The target was the acyl carrier protein of malonate decarboxylase. Its binding site was a largely helical surface on which nonpolar side chains lay among charged and polar ones, and the starting design was a minibinder of 75 residues.

Target sequence: MTKKSLNTLHFEFKAEQLKEPIDIDFHFGVVGSGDMEVLIHPKKNSNKAEFKVVTPVTGFEHVWEKVLQKFVNESGVHDVLFEINDNNATPAVVSLRLYQSIGELAAAGKEGE

Starting binder sequence: DEEYIEEQIFFLAKKARSLKEVVDGLKDLFFIFILDIKNEEDLKVIKRILEGVKKKDPKFYEKNIKKAAEEFLAQ

Here is the predicted structure of the unmutated complex.
């Protein structure tokens, strides 16, 4: 059955070592099968990375937490809210898309300089 | 379970843009499922999973996964 109620999960993490803050809005990805889209919103001076995850899957909050914590600690992103619209992305795809999103955001910021 | 992890490897390889992304994705995946390549029993499980992926689609594995798996296993 692919009919879904969606669940909203909230997380926040503070990277062990903060790097450059995120200061532009950005959109990456699509809500295709086994995939997710990421919307990136600056949150100036929050010193943390916040996540709002909308997903049809329940019972995997601990997996989301593990994936997102690792991403934040390794990337050092902060001053940001990530909105994730998930359509059954696996943990490996979640990690992949998050790293791709900040890579593309960084490229977009440099282009505007 | 192992079949679920195999499916994740297929999705990873289909969506990655480079060899590096597949290698890094494998590292993240096995970290998430608490499979340590330095642990002898976990390594057996990791290799069994990769073999399962190869058996399910040998052509796709050879083209998109094999080199990344070799690099991942070599650390």
């Amino acid at each position: 059955m692919t009919k879904k109620s969606l669940n909203t999960l909230h997380f926040e993490f503070k990277a062990e070592q903060l790097k450059e803050p995120i200061d532009i809005d950005f959109h990456f990805g699509v809500v295709g099968s086994g995939d997710m889209e990421v919307l990136i919103h600056p949150k100036k001076n929050s010193n943390k990375a916040e996540f709002k995850v909308v997903t049809p899957v329940t019972g995997f909050e601990h997996v989301w937490e593990k994936v997102l914590q690792k991403f934040v600690n390794e990337s050092g992103v902060h001053d940001v809210l990530f909105e994730i619209n998930d359509n059954n992305a696996t943990p490996a795809v979640v990690s992949l898309r998050l790293y791709q999103s900040i890579g593309e955001l960084a490229a977009a910021g440099k282009e505007g300089e | 379970d192992e079949e679920y992890i195999e499916e994740q490897i297929f999705f990873l390889a289909k969506k990655a843009r480079s060899l590096k992304e597949v290698v890094d994705g494998l590292k993240d995946l096995f970290f998430i499922f608490i499979l340590d390549i330095k642990n002898e029993e976990d390594l057996k499980v990791i290799k069994r999973i990769l073999e399962g992926v190869k058996k399910k689609d040998p052509k796709f594995y050879e083209k998109n996964i094999k080199k990344a798996a070799e690099e991942f296993l070599a650390q």

The site comprised a helical stretch from Pro91 to Glu104, the preceding loop residue Thr90, a second helical stretch bearing Lys66, Val67, Lys70 and Glu74, and the strand residues Phe28, Gly34 and Asp35. Each variant was made from, and compared with, the best design so far, termed the incumbent. All structures and effects on binding were computed, and none was tested by experiment.

## Variant 1: I32G

Ile32, in the binder's second helix, lay against the target's Val67 and Pro91 and formed a backbone hydrogen bond with Lys66. The binder with I32G was predicted to be a far weaker hit than the starting design. It could not be placed reliably on the target, probably because glycine removed a nonpolar contact and also favors helices poorly.

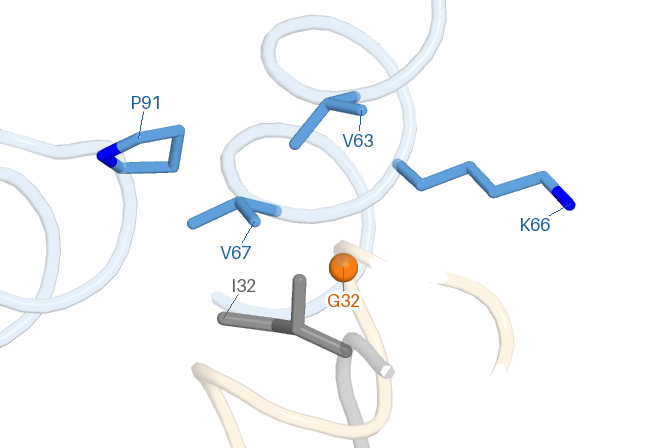
I32G is shown with the old side chain in gray, the new residue in orange, and the target's Val63, Lys66, Val67 and Pro91 in blue. Dashes in these pictures mark polar contacts in a single prediction; the discussion ignores those that don't recur across predictions.

## Variant 2: D24N

D24N neutralized a second-helix aspartate that had no consistent contact with the target. Predicted binding was essentially unaffected, and the starting design was retained. Asn24 found no lasting partner either, suggesting that this charge mattered little.

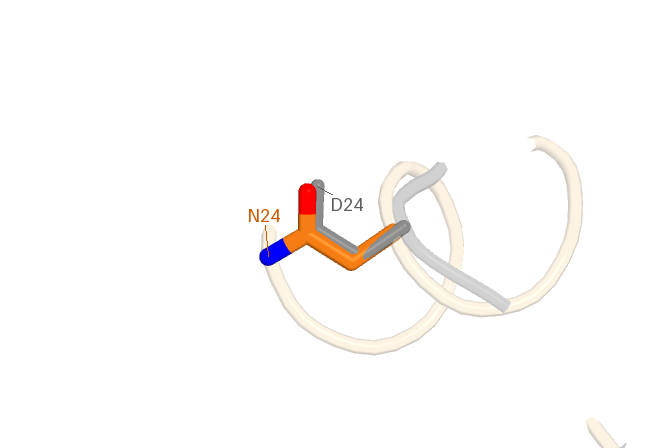
D24N is shown with no target residue near enough to be drawn.

## Variant 3: D28N

Asp28, in the second helix, formed a salt bridge with the target's Lys70 and a hydrogen bond with Ser95, while lying near Glu74. Following D28N, the binder was predicted to bind more strongly, and it became the incumbent. Asn28 rested against Lys70, and the binder's Leu29 lost contact with the target's Ala92. Relief of repulsion from Glu74 may have outweighed the lost salt bridge.

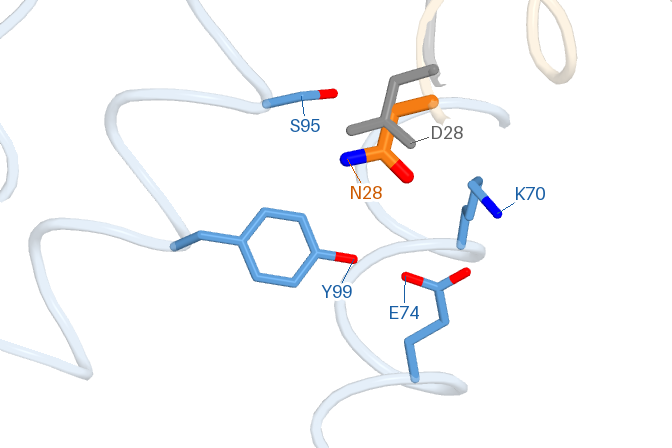
D28N is shown with the target's Lys70, Glu74, Ser95 and Tyr99.

## Variant 4: R17L

Arg17, in a binder loop, contacted the target's Gln100 and paired with Glu104. With R17L, computed binding came out far weaker than for the incumbent. No dependable binding arrangement emerged, consistent with the loss of a salt bridge that a shorter, uncharged side chain could not replace.

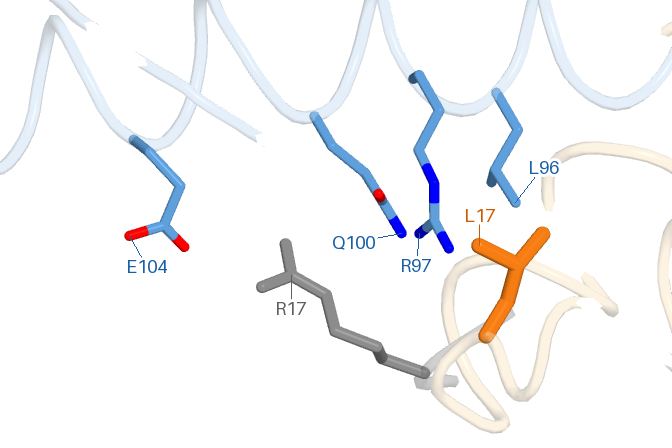
R17L is superimposed on the earlier design's pose beside the target's Leu96, Arg97, Gln100 and Glu104.

## Variant 5: F11D

Phe11, in the binder's first helix, only grazed the target's Thr90 and Val93. The binder with F11D was a far stronger predicted hit, and the change was carried forward alongside D28N. Asp11 sat against Val93, while the binder's Lys15 lost both its salt bridge to the target's Asp35 and its unfavorable proximity to the charge of Arg97. The carboxylate may have improved the local charge balance, although it formed no salt bridge with the target itself.

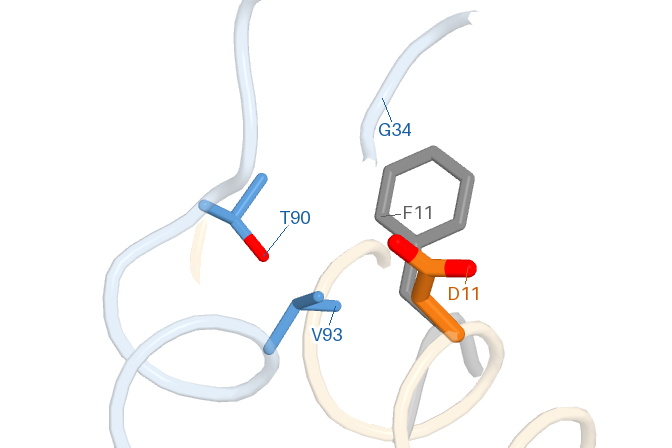
F11D is shown with the target's Gly34, Thr90 and Val93.

## Variant 6: K15H

K15H replaced a first-helix lysine that lay along the target's Val93 and Arg97. Modelled binding was diminished by the change. His15 kept both contacts, but the binder's Gln8 no longer nestled against the target's Ala92. A shorter, mostly neutral ring may have fitted less well than the flexible, charged lysine.

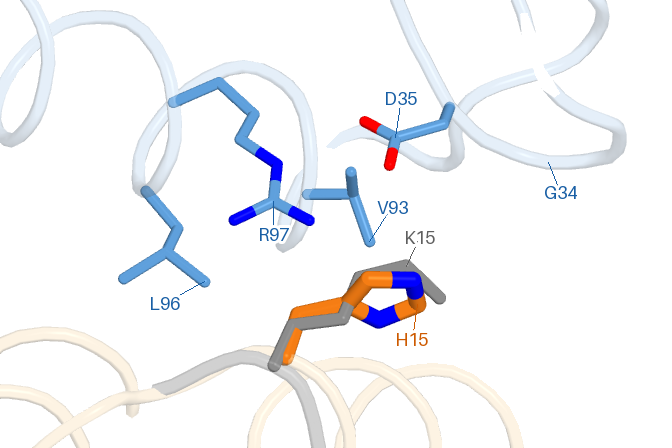
K15H is shown with the target's Asp35, Val93, Leu96 and Arg97.

## Variant 7: D11N

The incumbent's Asp11 was in contact with the target's Val93. Following D11N, the binder was expected to bind far more weakly. Asn11 only brushed Thr90 and Val93, and the binder's Gln8 lost its packing against Ala92. The binder's Lys15 regained its salt bridge to Asp35 and its proximity to the charge of Arg97, as seen with Phe11. Since asparagine and aspartate are similar in size, the benefit of Asp11 probably came from its charge.

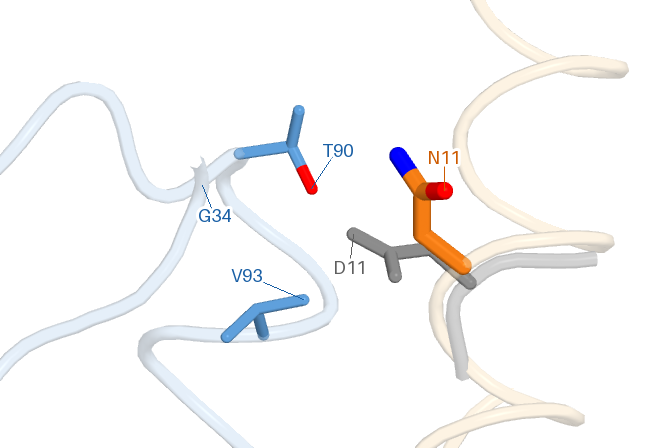
D11N is shown with the target's Gly34, Thr90 and Val93.

## Variant 8: Y4M

Tyr4, early in the first helix, made marginal contact with the target's Thr90 and Pro91. With Y4M, predicted binding came out weaker than for the incumbent. Met4 had no persistent contact with the target, so even the light touch of the ring may have been useful.

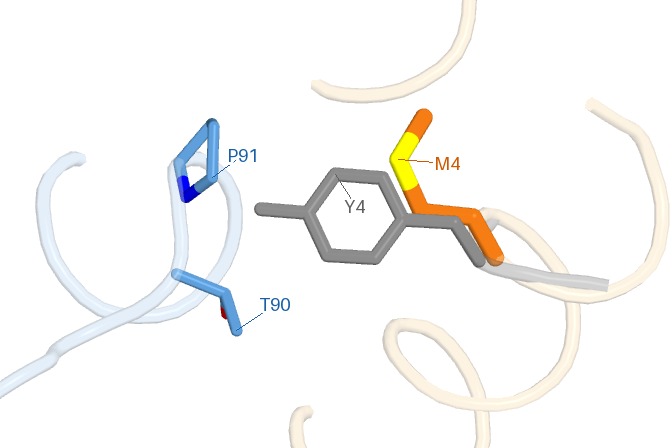
Y4M is shown with the target's Thr90 and Pro91.

## Variant 9: K15W

K15W put a bulky aromatic group where lysine had met the target's Val93 and Arg97. This binder was predicted to be a far weaker hit than the incumbent. Trp15 touched Arg97 but no longer Val93. Together with the histidine result, this suggested a preference for a slender, positively charged side chain.

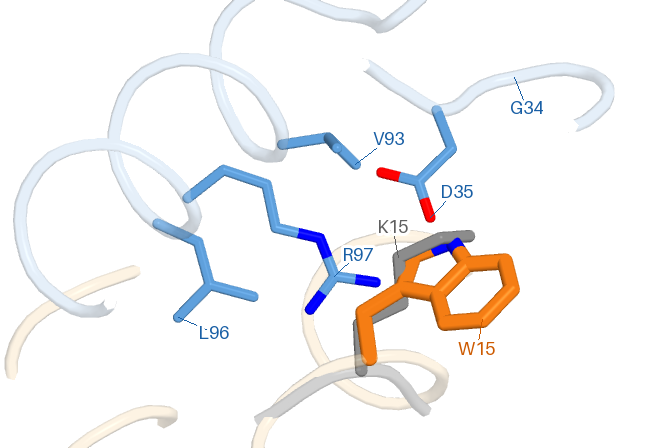
K15W is shown with the target's Asp35, Val93, Leu96 and Arg97.

## Variant 10: A16L

A16L enlarged a binder loop residue that scarcely reached the target's Leu96 and Gln100. Computed binding was greatly diminished. The model gave no trustworthy placement of the binder, possibly because there was too little room for leucine.

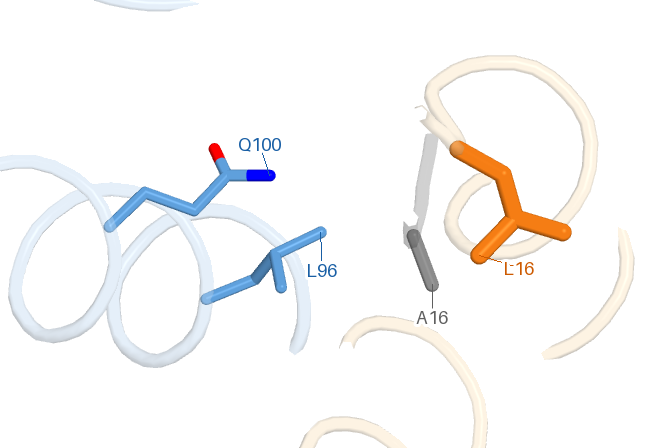
A16L is shown with the target's Leu96 and Gln100.

## Variant 11: Q8R

Gln8, in the first helix, fitted against the target's Thr90 and Ala92 and hydrogen-bonded to the Ala92 backbone. Following Q8R, the binder was predicted to bind far more weakly. Its position on the target became uncertain, perhaps because the longer, charged arginine could not reproduce the close fit of the amide.

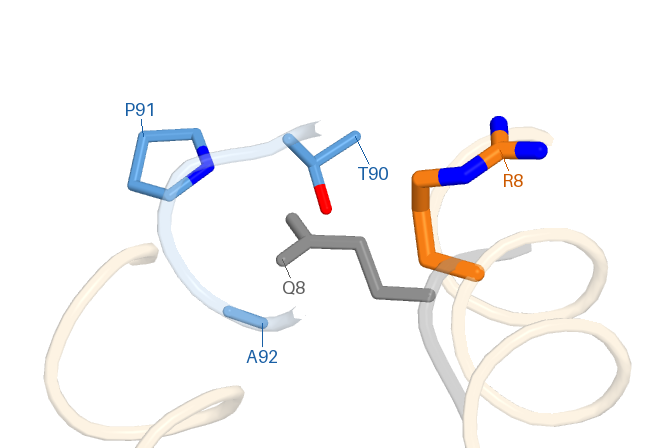
Q8R is shown with the target's Thr90, Pro91 and Ala92.

## Variant 12: E21N

Glu21, in the second helix, lay against the target's Leu96 and Gln100, forming a hydrogen bond with the latter. With E21N, modelled binding came out far weaker than for the incumbent. Asn21 kept that bond and the Leu96 contact but lost the packing against Gln100. Further along the helix, Asn28 lost a hydrogen bond to the target's Lys70, and Phe31 gained contact with the target's Lys66. The shorter side chain may have shifted the helix, although length and charge could not be separated.

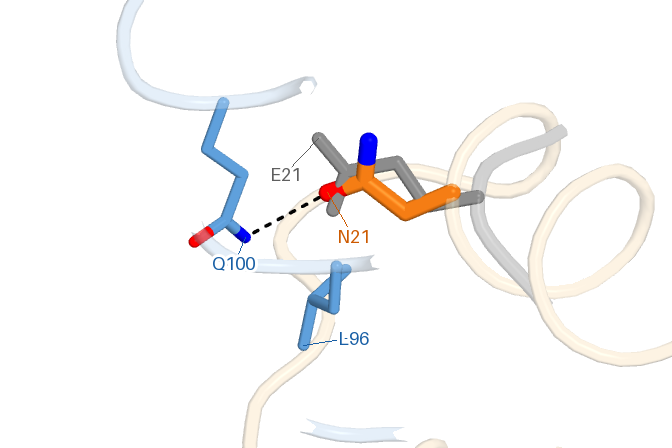
E21N is shown with the target's Leu96 and Gln100.

## Variant 13: E21F

E21F exchanged the same glutamate, beside the target's Leu96 and Gln100, for a nonpolar ring. The resulting binder was a far weaker predicted hit. No well-defined complex was obtained. Phenylalanine could not hydrogen-bond to Gln100 and, like asparagine, lacked the charge and shape of glutamate, any of which may have mattered.

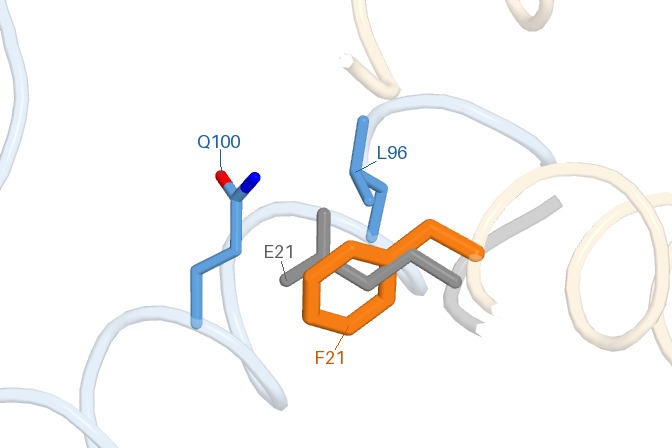
E21F is shown with the target's Leu96 and Gln100.

## Variant 14: I32W

I32W enlarged the isoleucine that, in the incumbent, contacted the target's Lys66 and Val67 and made a backbone hydrogen bond with Lys66. Predicted binding was sharply diminished. Trp32 spread across Val67, Pro91, Ala92 and Ser95 but lost both interactions with Lys66. Considered with glycine, this implied that a medium-sized nonpolar group suited the position better than either extreme.

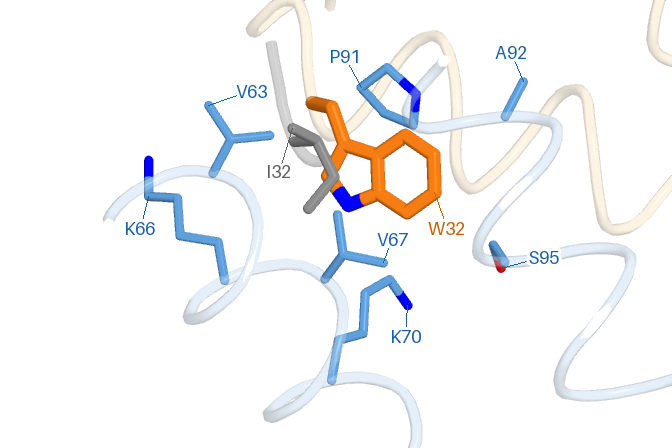
I32W is shown with the target's Lys66, Val67, Pro91, Ala92 and Ser95.

## Variant 15: A16I

The binder's Ala16 lay at the fringe of the target's Leu96 and Gln100. Following A16I, the binder was expected to bind far more weakly. As with leucine, no reliable arrangement was found, which supported the inference that this loop position tolerated little bulk.

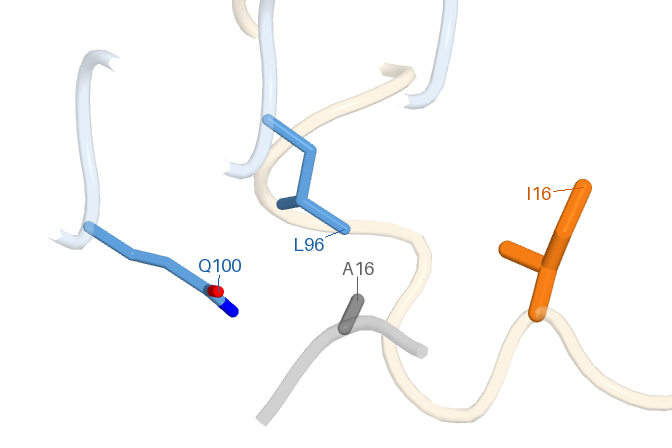
A16I is superimposed on the earlier design's pose beside the target's Leu96 and Gln100.

## Variant 16: Q8H

Q8H substituted a ring for the glutamine that touched the target's Thr90 and Ala92 and bonded to the Ala92 backbone. With this change, computed binding came out far weaker than for the incumbent. His8 kept only the Thr90 contact. The binder's Leu29 gained contact with Ala92, and its Phe31 gained packing and a backbone hydrogen bond with Lys66, but these apparently did not compensate for the lost interactions of glutamine.

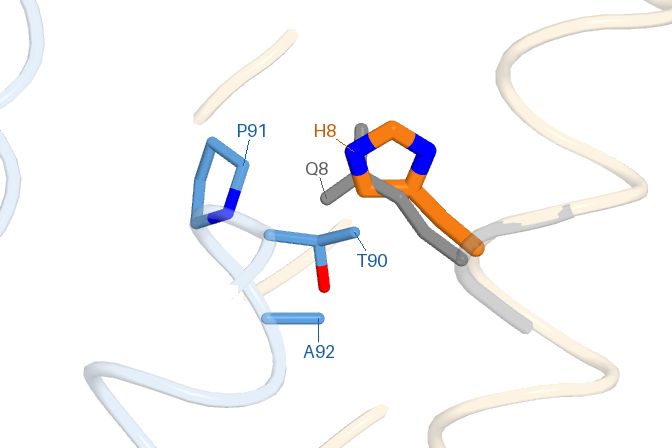
Q8H is shown with the target's Thr90, Pro91 and Ala92.

## Variant 17: E7Y

Glu7, in the first helix, had no regular partner on the target. The binder with E7Y was predicted to be a stronger hit and became the incumbent. Tyr7 reached the target's Thr90, and the binder's Phe31 gained contact with the target's Lys66. The ring probably extended the interface at its edge.

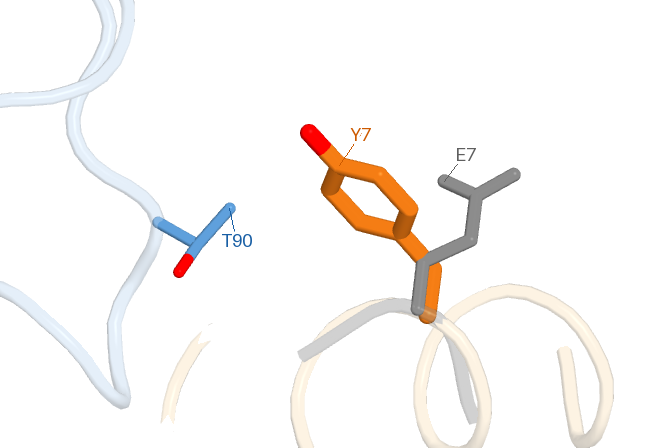
E7Y is shown with the target's Thr90.

## The resulting design

The best design overall carried E7Y+F11D+D28N. It was predicted to bind far more strongly than the starting design, and its interface was modelled with confidence.

Final binder sequence: DEEYIEYQIFDLAKKARSLKEVVDGLKNLFFIFILDIKNEEDLKVIKRILEGVKKKDPKFYEKNIKKAAEEFLAQ

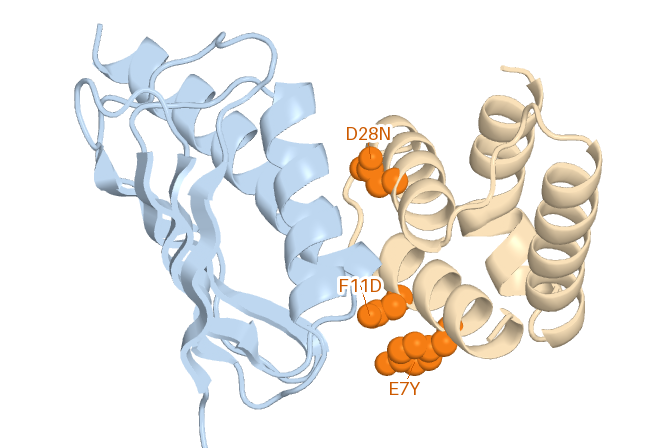
The whole complex is shown with the target in pale blue, the binder in pale orange, and the side chains changed by E7Y+F11D+D28N as orange spheres.

On the binder's first helix, the predictions favored Gln8 bonded to the backbone of the target's Ala92, tyrosines at positions 4 and 7 near Thr90, a negative charge at position 11, and a flexible Lys15 along Val93 and Arg97. In the loop they favored a small Ala16, and Arg17 paired with the target's Glu104. On the second helix they favored Glu21 against the target's Leu96 and Gln100, a neutral Asn28 hydrogen-bonded to Lys70 and Ser95, and a medium-sized nonpolar Ile32 against Lys66 and Val67. The binder's Leu12 and Phe31 also lay in the interface, although neither was varied.

The predictions argued against a negative charge at binder position 28, near the target's Glu74, and against added bulk at position 16, rings at position 15, and very small or very large residues at position 32. They also disfavored every replacement tried for Gln8, Arg17 and Glu21, the binder residues that made specific polar contacts along the target helix running from Pro91 to Glu104.